The target was the putative siderophore transport system ATP-binding protein YusV, from Pseudomonadota.

Target sequence: MISVQNVSYQLRGKTLISPLSFEVQPGEVLGLIGPNGSGKSTLLRLLAGITQPSRGEVFLKGKAIHQLQRGEVARQMAFVTQQAETHEHIQVRDAVELGRTPWLSLLNPWSERDRCIVDDAMHALSIQHLGDRIWQTLSGGERQRVHLARALAQQPEILLLDEPTNHLDIQNQLAILQLVETLKTTIVVALHDLNQAARCDRLIIMHASRLVAIGKPEEVLTPDRIWDVFGVNTRTIHDPELQRPLLHFF

Starting minibinder: SRKETLRRLIQMGARQAGMGPNEDEMMEIIEFLEQLLRDAKDDPELFRETKRILRYAKARLRKMQ

Structure prediction before any mutation:
């Protein structure tokens, strides 16, 4: 699905991403973790084709992503960032509909198909009852769900999420994590909470601009590595009902 | 109609530009609007409206860069 080959990135002489290589498989949920400033958001921007690498290449389904038009990328990939406060008096349904623009043109105008796709996206995020609400009246959790619904309305093959649970209460954090687990889309998600990250199929651990580990959560979330990268003590708790590691921080 | 279709697309582009897009989202919006400007050649009202929105979007993109 995505292939990253010997990619590095420098800005103003500073190395933000040291050379790294990895692949993302179709349908995989790949988590990105690491301390602040370790390169997670920069790596997501490189995967999205927003930032051109200094060396190496990012391939989207075998094609160099920097050679694709932005519309072509937008029809295959959706990127949800931490920003985007709006001043518009826009209804929620109208905001979600904006996810369809990569598919629309004079020759391919709005149709019943687009309405259905928007309805399905809103349903997946449990916001169909908010359709007539004005954006400015929404809570932070409701706004995040609208951003995700707009991204889903793009019908992406790949969903990139930059800390999508940040600044949300536990209920909204869990709803987003459950959505990520139930989507059949290929997902790359940056997370700061290691127990949230343990829910992913594989993790990349970033430290000091380098990819220091990649693999299944149980293989890469070891106490020694967590100490070396994050500077905290942990122990792994094995819950017989849980198919992933559970970390206790002390 | 063609004019109604074009008007709706232009409005969607304007709404996207107003939703606080990042630099890359703004570049996508500008690409979309530039195609609509070409499509609106024969409609002075829509052409002028699209051109106004494009000026706004490009001015904001420059401040992001």
């Amino acid at each position: 699905m995505i292939s990253v080959q010997n990619v590095s990135y420098q800005l103003r002489g500073k190395t933000l991403i040291s050379p790294l290589s990895f692949e993302v498989q179709p349908g995989e949920v790949l988590g990105l973790i690491g301390p602040n400033g370790s390169g997670k958001s920069t790596l997501l921007r490189l995967l999205a084709g927003i930032t051109q690498p200094s060396r190496g290449e990012v391939f989207l389904k075998g094609k160099a992503i920097h050679q694709l038009q932005r519309g072509e990328v937008a029809r295959q990939m959706a990127f949800v960032t931490q920003q985007a406060e709006t001043h518009e008096h826009i209804q929620v349904r109208d905001a979600v509909e904006l996810g369809r623009t990569p598919w629309l043109s004079l020759l391919n105008p709005w149709s019943e198909r687009d309405r259905c796709i928007v309805d399905d996206a809103m349903h997946a995020l449990s916001i169909q009852h908010l359709g007539d609400r004005i954006w400015q009246t929404l809570s932070g959790g409701e706004r995040q769900r609208v951003h995700l619904a707009r991204a889903l309305a793009q019908q992406p093959e790949i969903l990139l999420l930059d800390e999508p649970t940040n600044h949300l209460d536990i209920q909204n954090q869990l709803a987003i994590l459950q959505l990520v687990e139930t989507l059949k889309t290929t997902i790359v998600v940056a997370l700061h909470d290691l127990n949230q990250a343990a829910r992913c199929d594989r993790l990349i651990i970033m430290h000091a601009s380098r990819l220091v580990a990649i693999g299944k959560p149980e293989e890469v979330l070891t106490p020694d590595r967590i100490w070396d990268v994050f500077g905290v003590n942990t122990r792994t708790i094995h819950d017989p009902e849980l198919q992933r590691p559970l970390l206790h921080f002390f | 109609s063609r004019k109604e279709t074009l008007r709706r697309l232009i409005q969607m582009g304007a709404r996207q530009a107003g939703m606080g897009p990042n630099e890359d989202e703004m570049m996508e919006i500008i690409e979309f609007l530039e195609q609509l400007l070409r499509d609106a050649k024969d409609d002075p009202e829509l052409f002028r409206e699209t051109k106004r929105i494009l000026r706004y979007a490009k001015a904001r993109l420059r401040k992001m860069q």

Every structure and binding outcome here came from computation, not measurement.

It seemed that glycine in place of the binder's Met19 was highly unfavorable to predicted binding. Methionine had rested against the target's Thr86 and Leu98, and without it no reliable pose emerged. The starting design probably depended on that side chain, and it remained the running best.

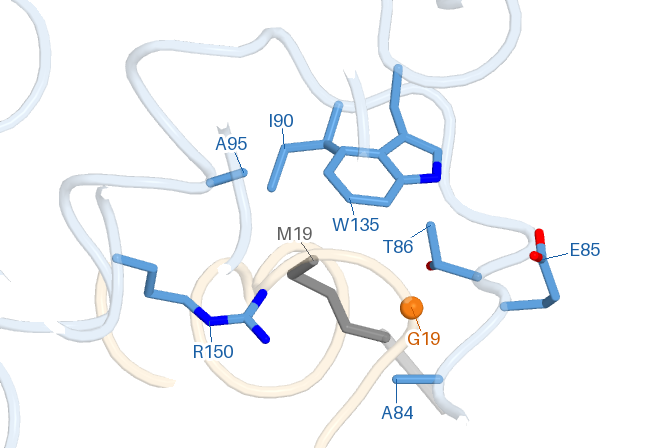
Glycine in place of Met19, overlaid on the earlier pose near the target's Thr86 and Ile90, with the old side chain gray, the new residue orange and target residues blue. Throughout, dashed lines are the polar contacts of just the one model drawn; the discussion ignores those that don't recur across predictions.

On the next prediction, glycine in place of Ala14, aspartate in place of Glu31 and glutamine in place of Phe32 would make binding much weaker. Glu31 had hydrogen-bonded to the target's Gly71 backbone and Phe32 had lain against its Thr101, while Ala14 had no steady partner. The candidate found no convincing pose, and no single mutation could be blamed.

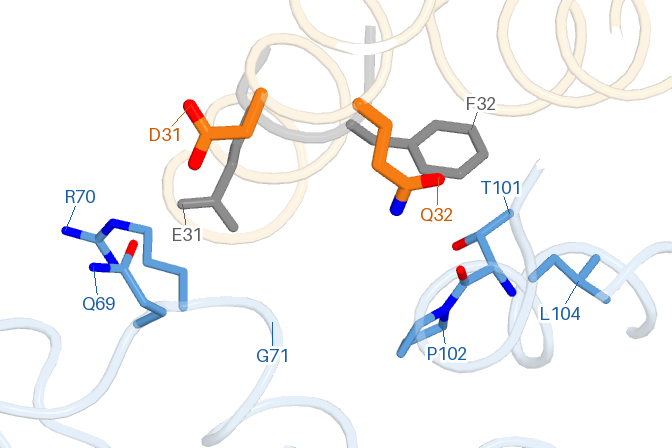
Aspartate in place of Glu31 and glutamine in place of Phe32, overlaid on the earlier pose near the target's Gly71 and Thr101.

Taken together, leucine in place of Ala14, glutamate in place of Asp24 and arginine in place of Met27 were predicted to bind less tightly than the running best. Leu14 made no lasting contact. Glu24 stayed against the target's Ile50 and gained a salt bridge to its Arg70, but Arg27 put a positive charge beside that same arginine, where methionine had packed. Repulsion may have offset the gain.

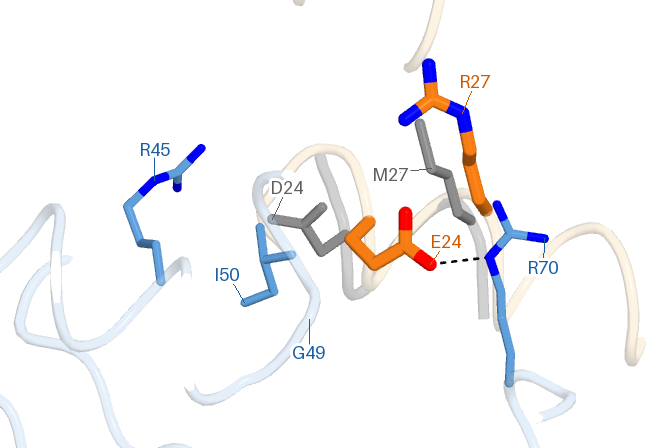
Glutamate in place of Asp24 and arginine in place of Met27, near the target's Ile50 and Arg70.

It seemed that leucine in place of Gln16, glycine in place of Met19 and phenylalanine in place of Asp24 were highly favorable to predicted binding. Leu16 gave up hydrogen bonds to the target's Leu98 and Thr101 but still touched both. Where aspartate had met only the target's Ile50, Phe24 also reached Ala48, Val73, Ala74, Met77 and Phe79, a greasy patch well suited to an aromatic ring.

The binder's Asn22 gained hydrogen bonds to the target's Phe79 backbone and Thr81, and its Glu23 paired with the target's Arg45. These contacts may explain why Gly19, which only grazed the target, was now tolerated, though the credit belonged to the set. This candidate became the running best, with all three mutations carried forward.

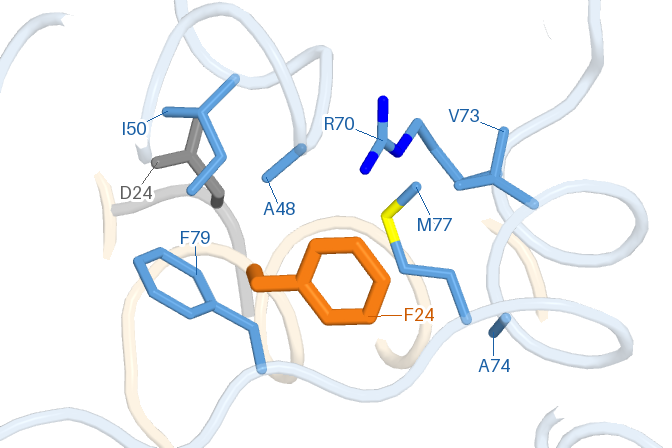
Phenylalanine in place of Asp24, among the target's Ile50, Val73, Met77 and Phe79.

On prediction, tyrosine in place of Phe24 would make binding weaker. The ring kept much of its packing and gained a hydrogen bond to the target's Met77 backbone, but lost its Ala74. Accommodating a hydroxyl in this nonpolar patch perhaps cost more than the bond repaid.

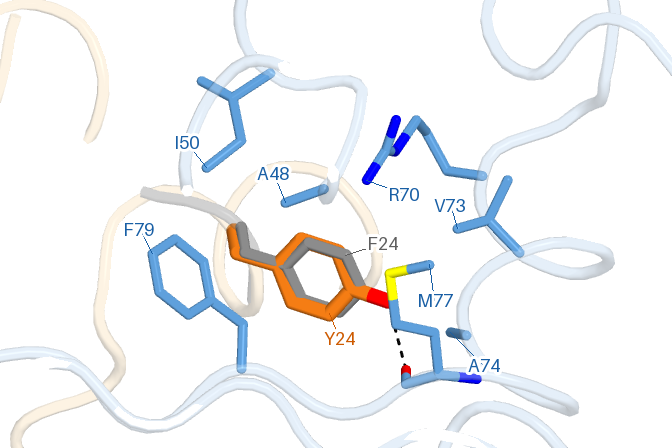
Tyrosine in place of Phe24, near the target's Ile50, Met77 and Phe79.

The candidate with serine in place of Gly18, threonine in place of Met27 and methionine in place of Glu31 was expected to bind less tightly than the running best. Position 18 stayed marginal. Thr27 lost methionine's packing against the target's Ile50 and Arg70, and Met31 could not reproduce glutamate's hydrogen bonds to the target's Arg70 and Gly71 backbone. Either loss could have mattered.

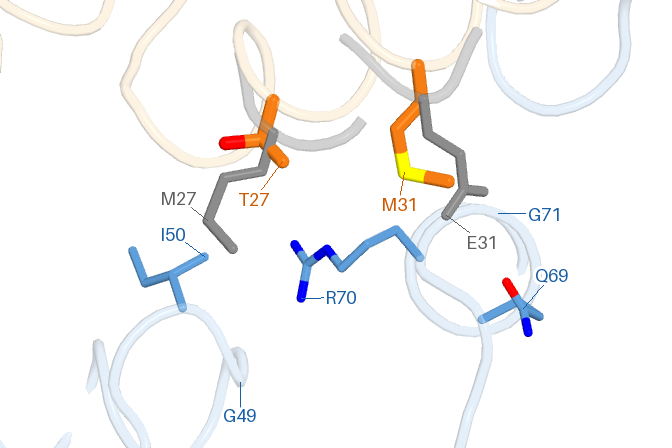
Threonine in place of Met27 and methionine in place of Glu31, near the target's Ile50, Arg70 and Gly71.

It seemed that arginine in place of Glu28 was unfavorable to modelled binding. Glutamate, on the binder's second helix, had touched the target's Arg70, Ala74, Thr101 and Pro102, whereas arginine reached only Val73 and Ala74. A positive side chain was probably a poorer neighbor for Arg70.

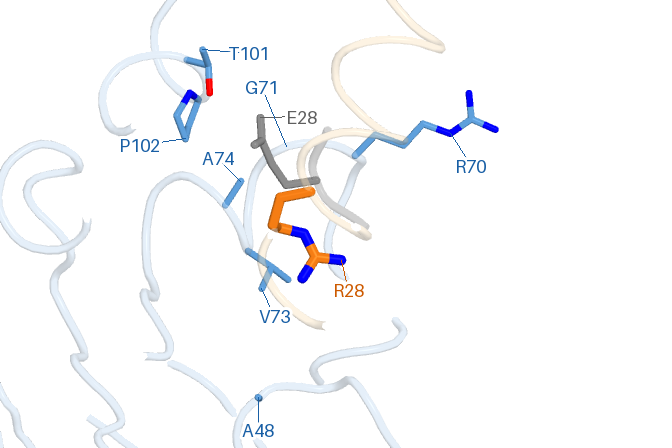
Arginine in place of Glu28, near the target's Arg70, Val73 and Ala74.

On prediction, methionine in place of Phe24 would make binding far weaker. It still met the target's Ile50, Met77 and Phe79 but no longer Ala48, Val73 or Ala74, and the binder's Asn22 lost its bond to the target's Thr81. Hydrophobicity alone apparently could not replace the broad, rigid ring.

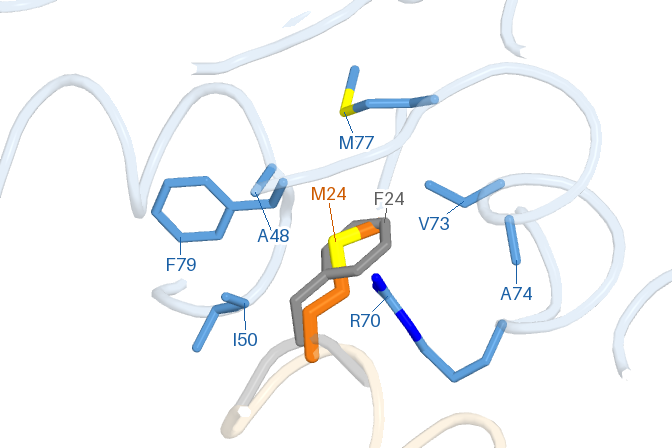
Methionine in place of Phe24, near the target's Ile50, Met77 and Phe79.

Taken together, leucine in place of Phe24, tyrosine in place of Glu28 and arginine in place of Glu31 were predicted to loosen binding. Leu24 retained only the target's Ile50 and Phe79. Tyr28 traded most of glutamate's contacts for a hydrogen bond to the target's Met77 backbone, and Arg31 lost its backbone bonds while bringing like charge near the target's Arg70. The contacts did not explain why this fared less badly than Met24 alone.

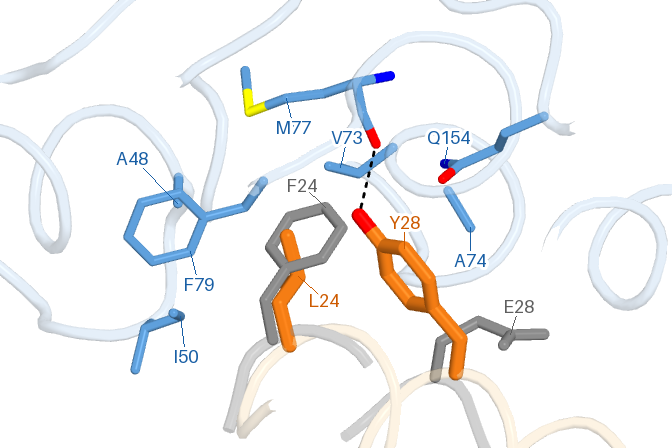
Leucine in place of Phe24 and tyrosine in place of Glu28, near the target's Ile50, Met77 and Phe79.

It seemed that lysine in place of Gly20 was largely inconsequential for predicted binding. This loop position went from brushing the target to lying against its Glu85, with a hydrogen bond between backbones. Packing elsewhere was both gained and lost, and the mutation was not kept.

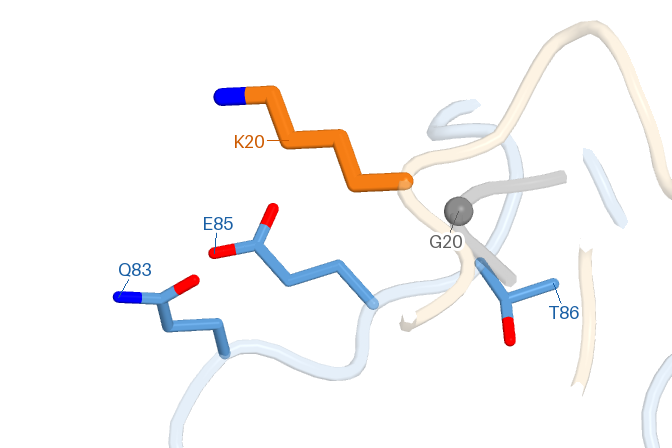
Lysine in place of Gly20, beside the target's Glu85.

On prediction, methionine in place of Thr5 would make binding weaker. Both residues touched the target's Leu106 and Pro109, so the extra length found no new partner. Other contacts along the binder's first helix shuffled, without clearly explaining the decline.

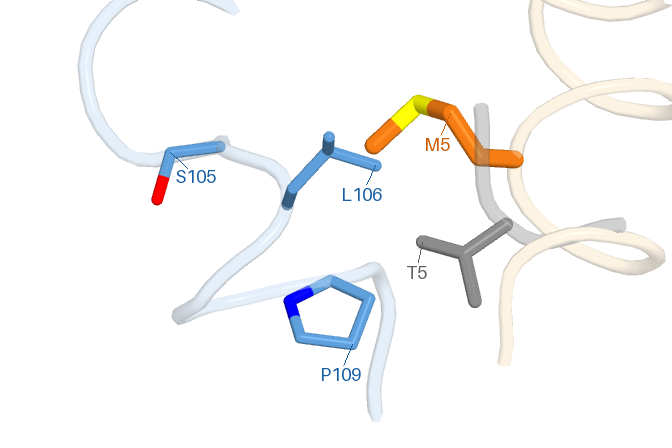
Methionine in place of Thr5, beside the target's Leu106 and Pro109.

Taken alone, tyrosine in place of Asn22 was predicted to bind far less tightly than the running best. Asparagine had tied the binder's loop to the target's Phe79 backbone and Thr81, and the candidate had no dependable pose. A bulky ring presumably could not mimic the small amide's hydrogen bonds.

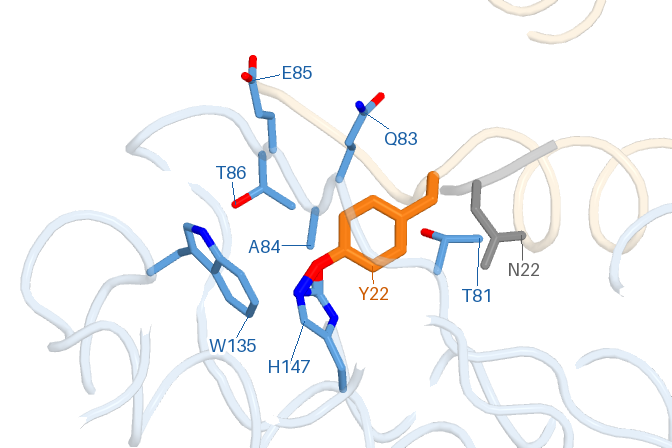
Tyrosine in place of Asn22, near the target's Thr81 and Gln83.

It seemed that arginine in place of Glu25 was favorable to predicted binding. It gave up a salt bridge with the target's Arg150 and left like charges close together. In exchange, it hydrogen-bonded to the target's Leu98 backbone and Thr101 and leaned on its Gln154, while the binder's first helix regained packing. Those gains apparently outweighed the repulsion, and this became the running best.

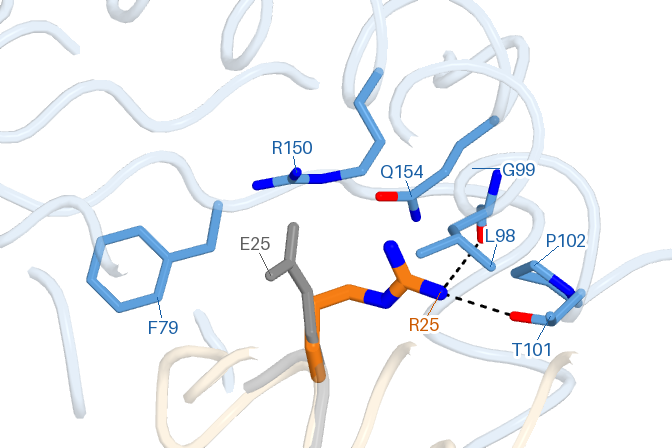
Arginine in place of Glu25, among the target's Leu98, Thr101, Arg150 and Gln154.

On prediction, histidine in place of Arg60 would make binding about the same. Neither residue, on the binder's third helix, held a steady contact with the target. Arg60 stayed.

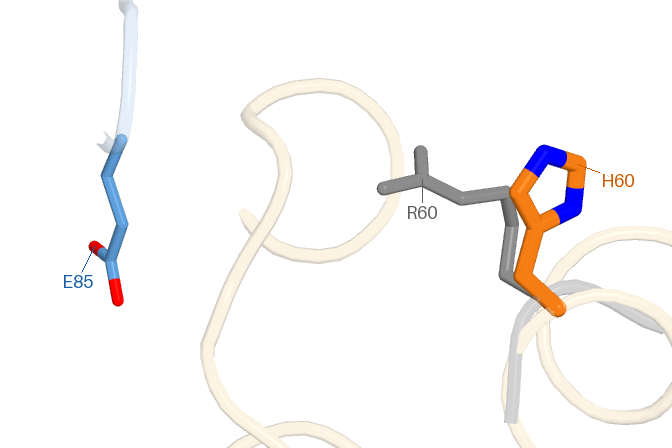
Histidine in place of Arg60, shown with the target's Glu85.

Taken alone, histidine in place of Met12 was expected to bind less tightly than the running best. Methionine had spanned the target's Leu98, Thr101, Leu104 and Trp110. Histidine added a hydrogen bond to Thr101 but lost Trp110, suggesting that this surface preferred a long, flexible, nonpolar chain.

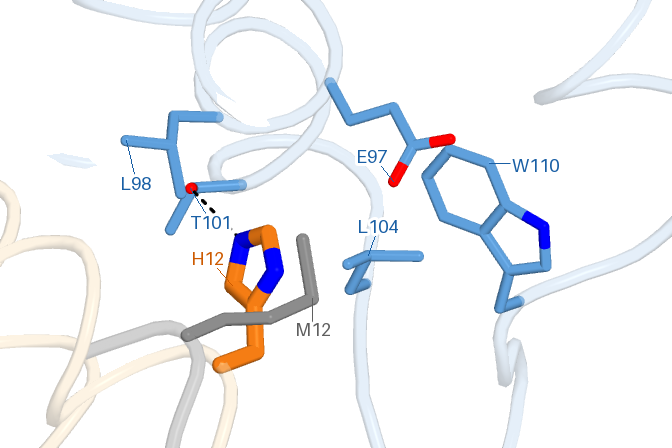
Histidine in place of Met12, near the target's Thr101, Leu104 and Trp110.

It seemed that valine in place of Met12, tyrosine in place of Gly20 and phenylalanine in place of Ile29 were very unfavorable to modelled binding. Val12 touched only the target's Asp94 and Leu98, abandoning Thr101, Leu104 and Trp110, and neither new ring found a firm contact. Shortening position 12 was a plausible cause, though not an isolated one.

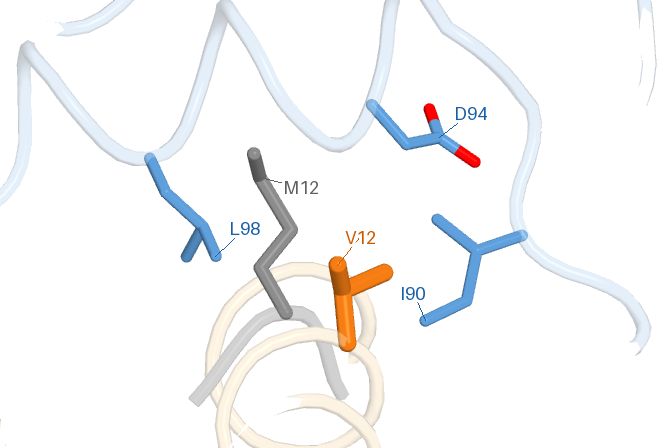
Valine in place of Met12 near the target's Asp94 and Leu98, with the old binder overlaid on the new pose.

On prediction, valine in place of Gly18 would make little difference to binding. Glycine had no steady partner, and valine only skimmed the target's His87 and Glu88. It was not carried forward.

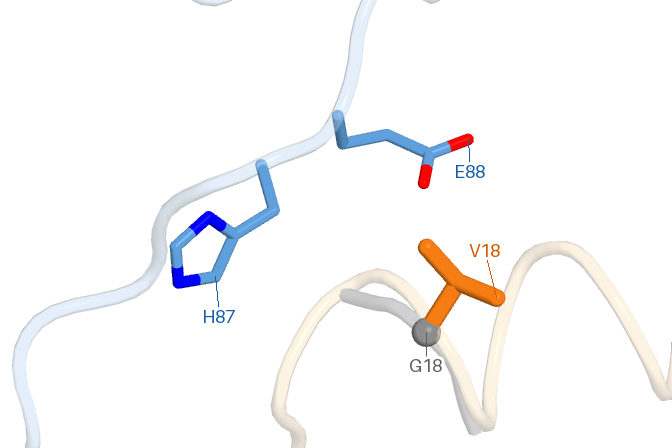
Valine in place of Gly18, near the target's His87 and Glu88.

Taken together, tryptophan in place of Leu6, serine in place of Asn22 and arginine in place of Glu23 were predicted to bind much less tightly. No trustworthy pose remained. Leu6 had only grazed the target's Leu106, but Asn22 had bonded to its Phe79 backbone and Glu23 to its Arg45. Shortening the asparagine or reversing the charge could each have hurt.

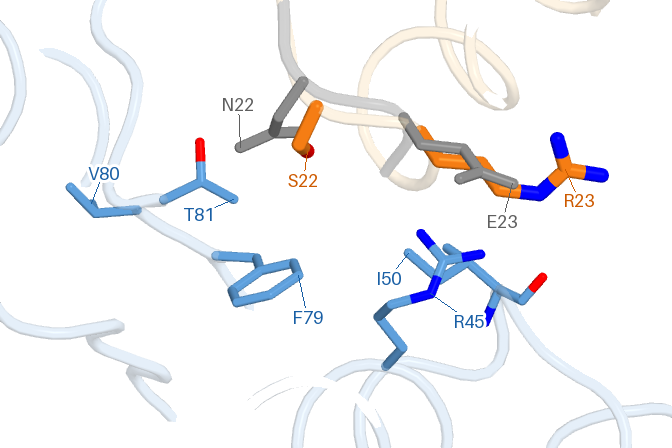
Serine in place of Asn22 and arginine in place of Glu23, overlaid on the earlier pose near the target's Arg45, Phe79 and Thr81.

The best design overall carried Leu16, Gly19, Phe24 and Arg25. It had a confidently modelled interface and was predicted to bind far better than the start.

Final sequence: SRKETLRRLIQMGARLAGGGPNEFRMMEIIEFLEQLLRDAKDDPELFRETKRILRYAKARLRKMQ

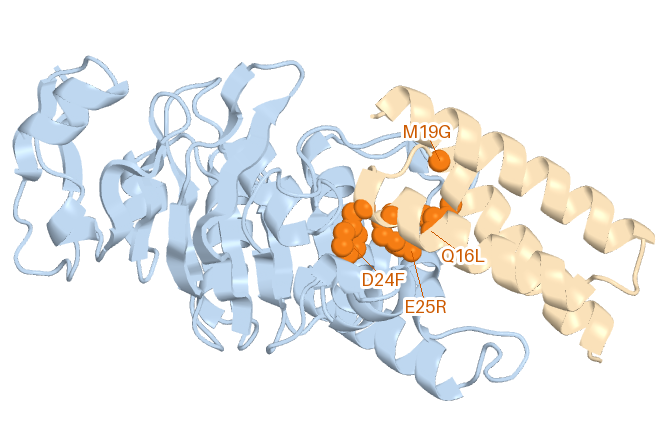
The final complex, with the target pale blue, the binder pale orange and side chains that differ from the start as orange spheres.

The predictions favored phenylalanine at binder position 24, covering the target's patch around Ile50, Val73, Met77 and Phe79. Around it, they favored asparagine at 22 for hydrogen bonding to the target's Phe79 backbone, and arginine at 25 for reaching its Leu98 backbone and Thr101. Methionine suited position 12, against the target's Leu98, Leu104 and Trp110, and glutamate suited 28, near its Arg70. Glu23, Met27 and Glu31 also looked worth keeping, although they were only changed alongside other mutations.

The predictions disfavored a hydroxyl or a nonaromatic chain at 24, a bulky ring at 22, histidine at 12, methionine at 5 and positive charge facing the target's Arg70. Glycine at 19 was tolerated only after Leu16 and Phe24 were introduced, while single changes at 18, 20 and 60 offered little.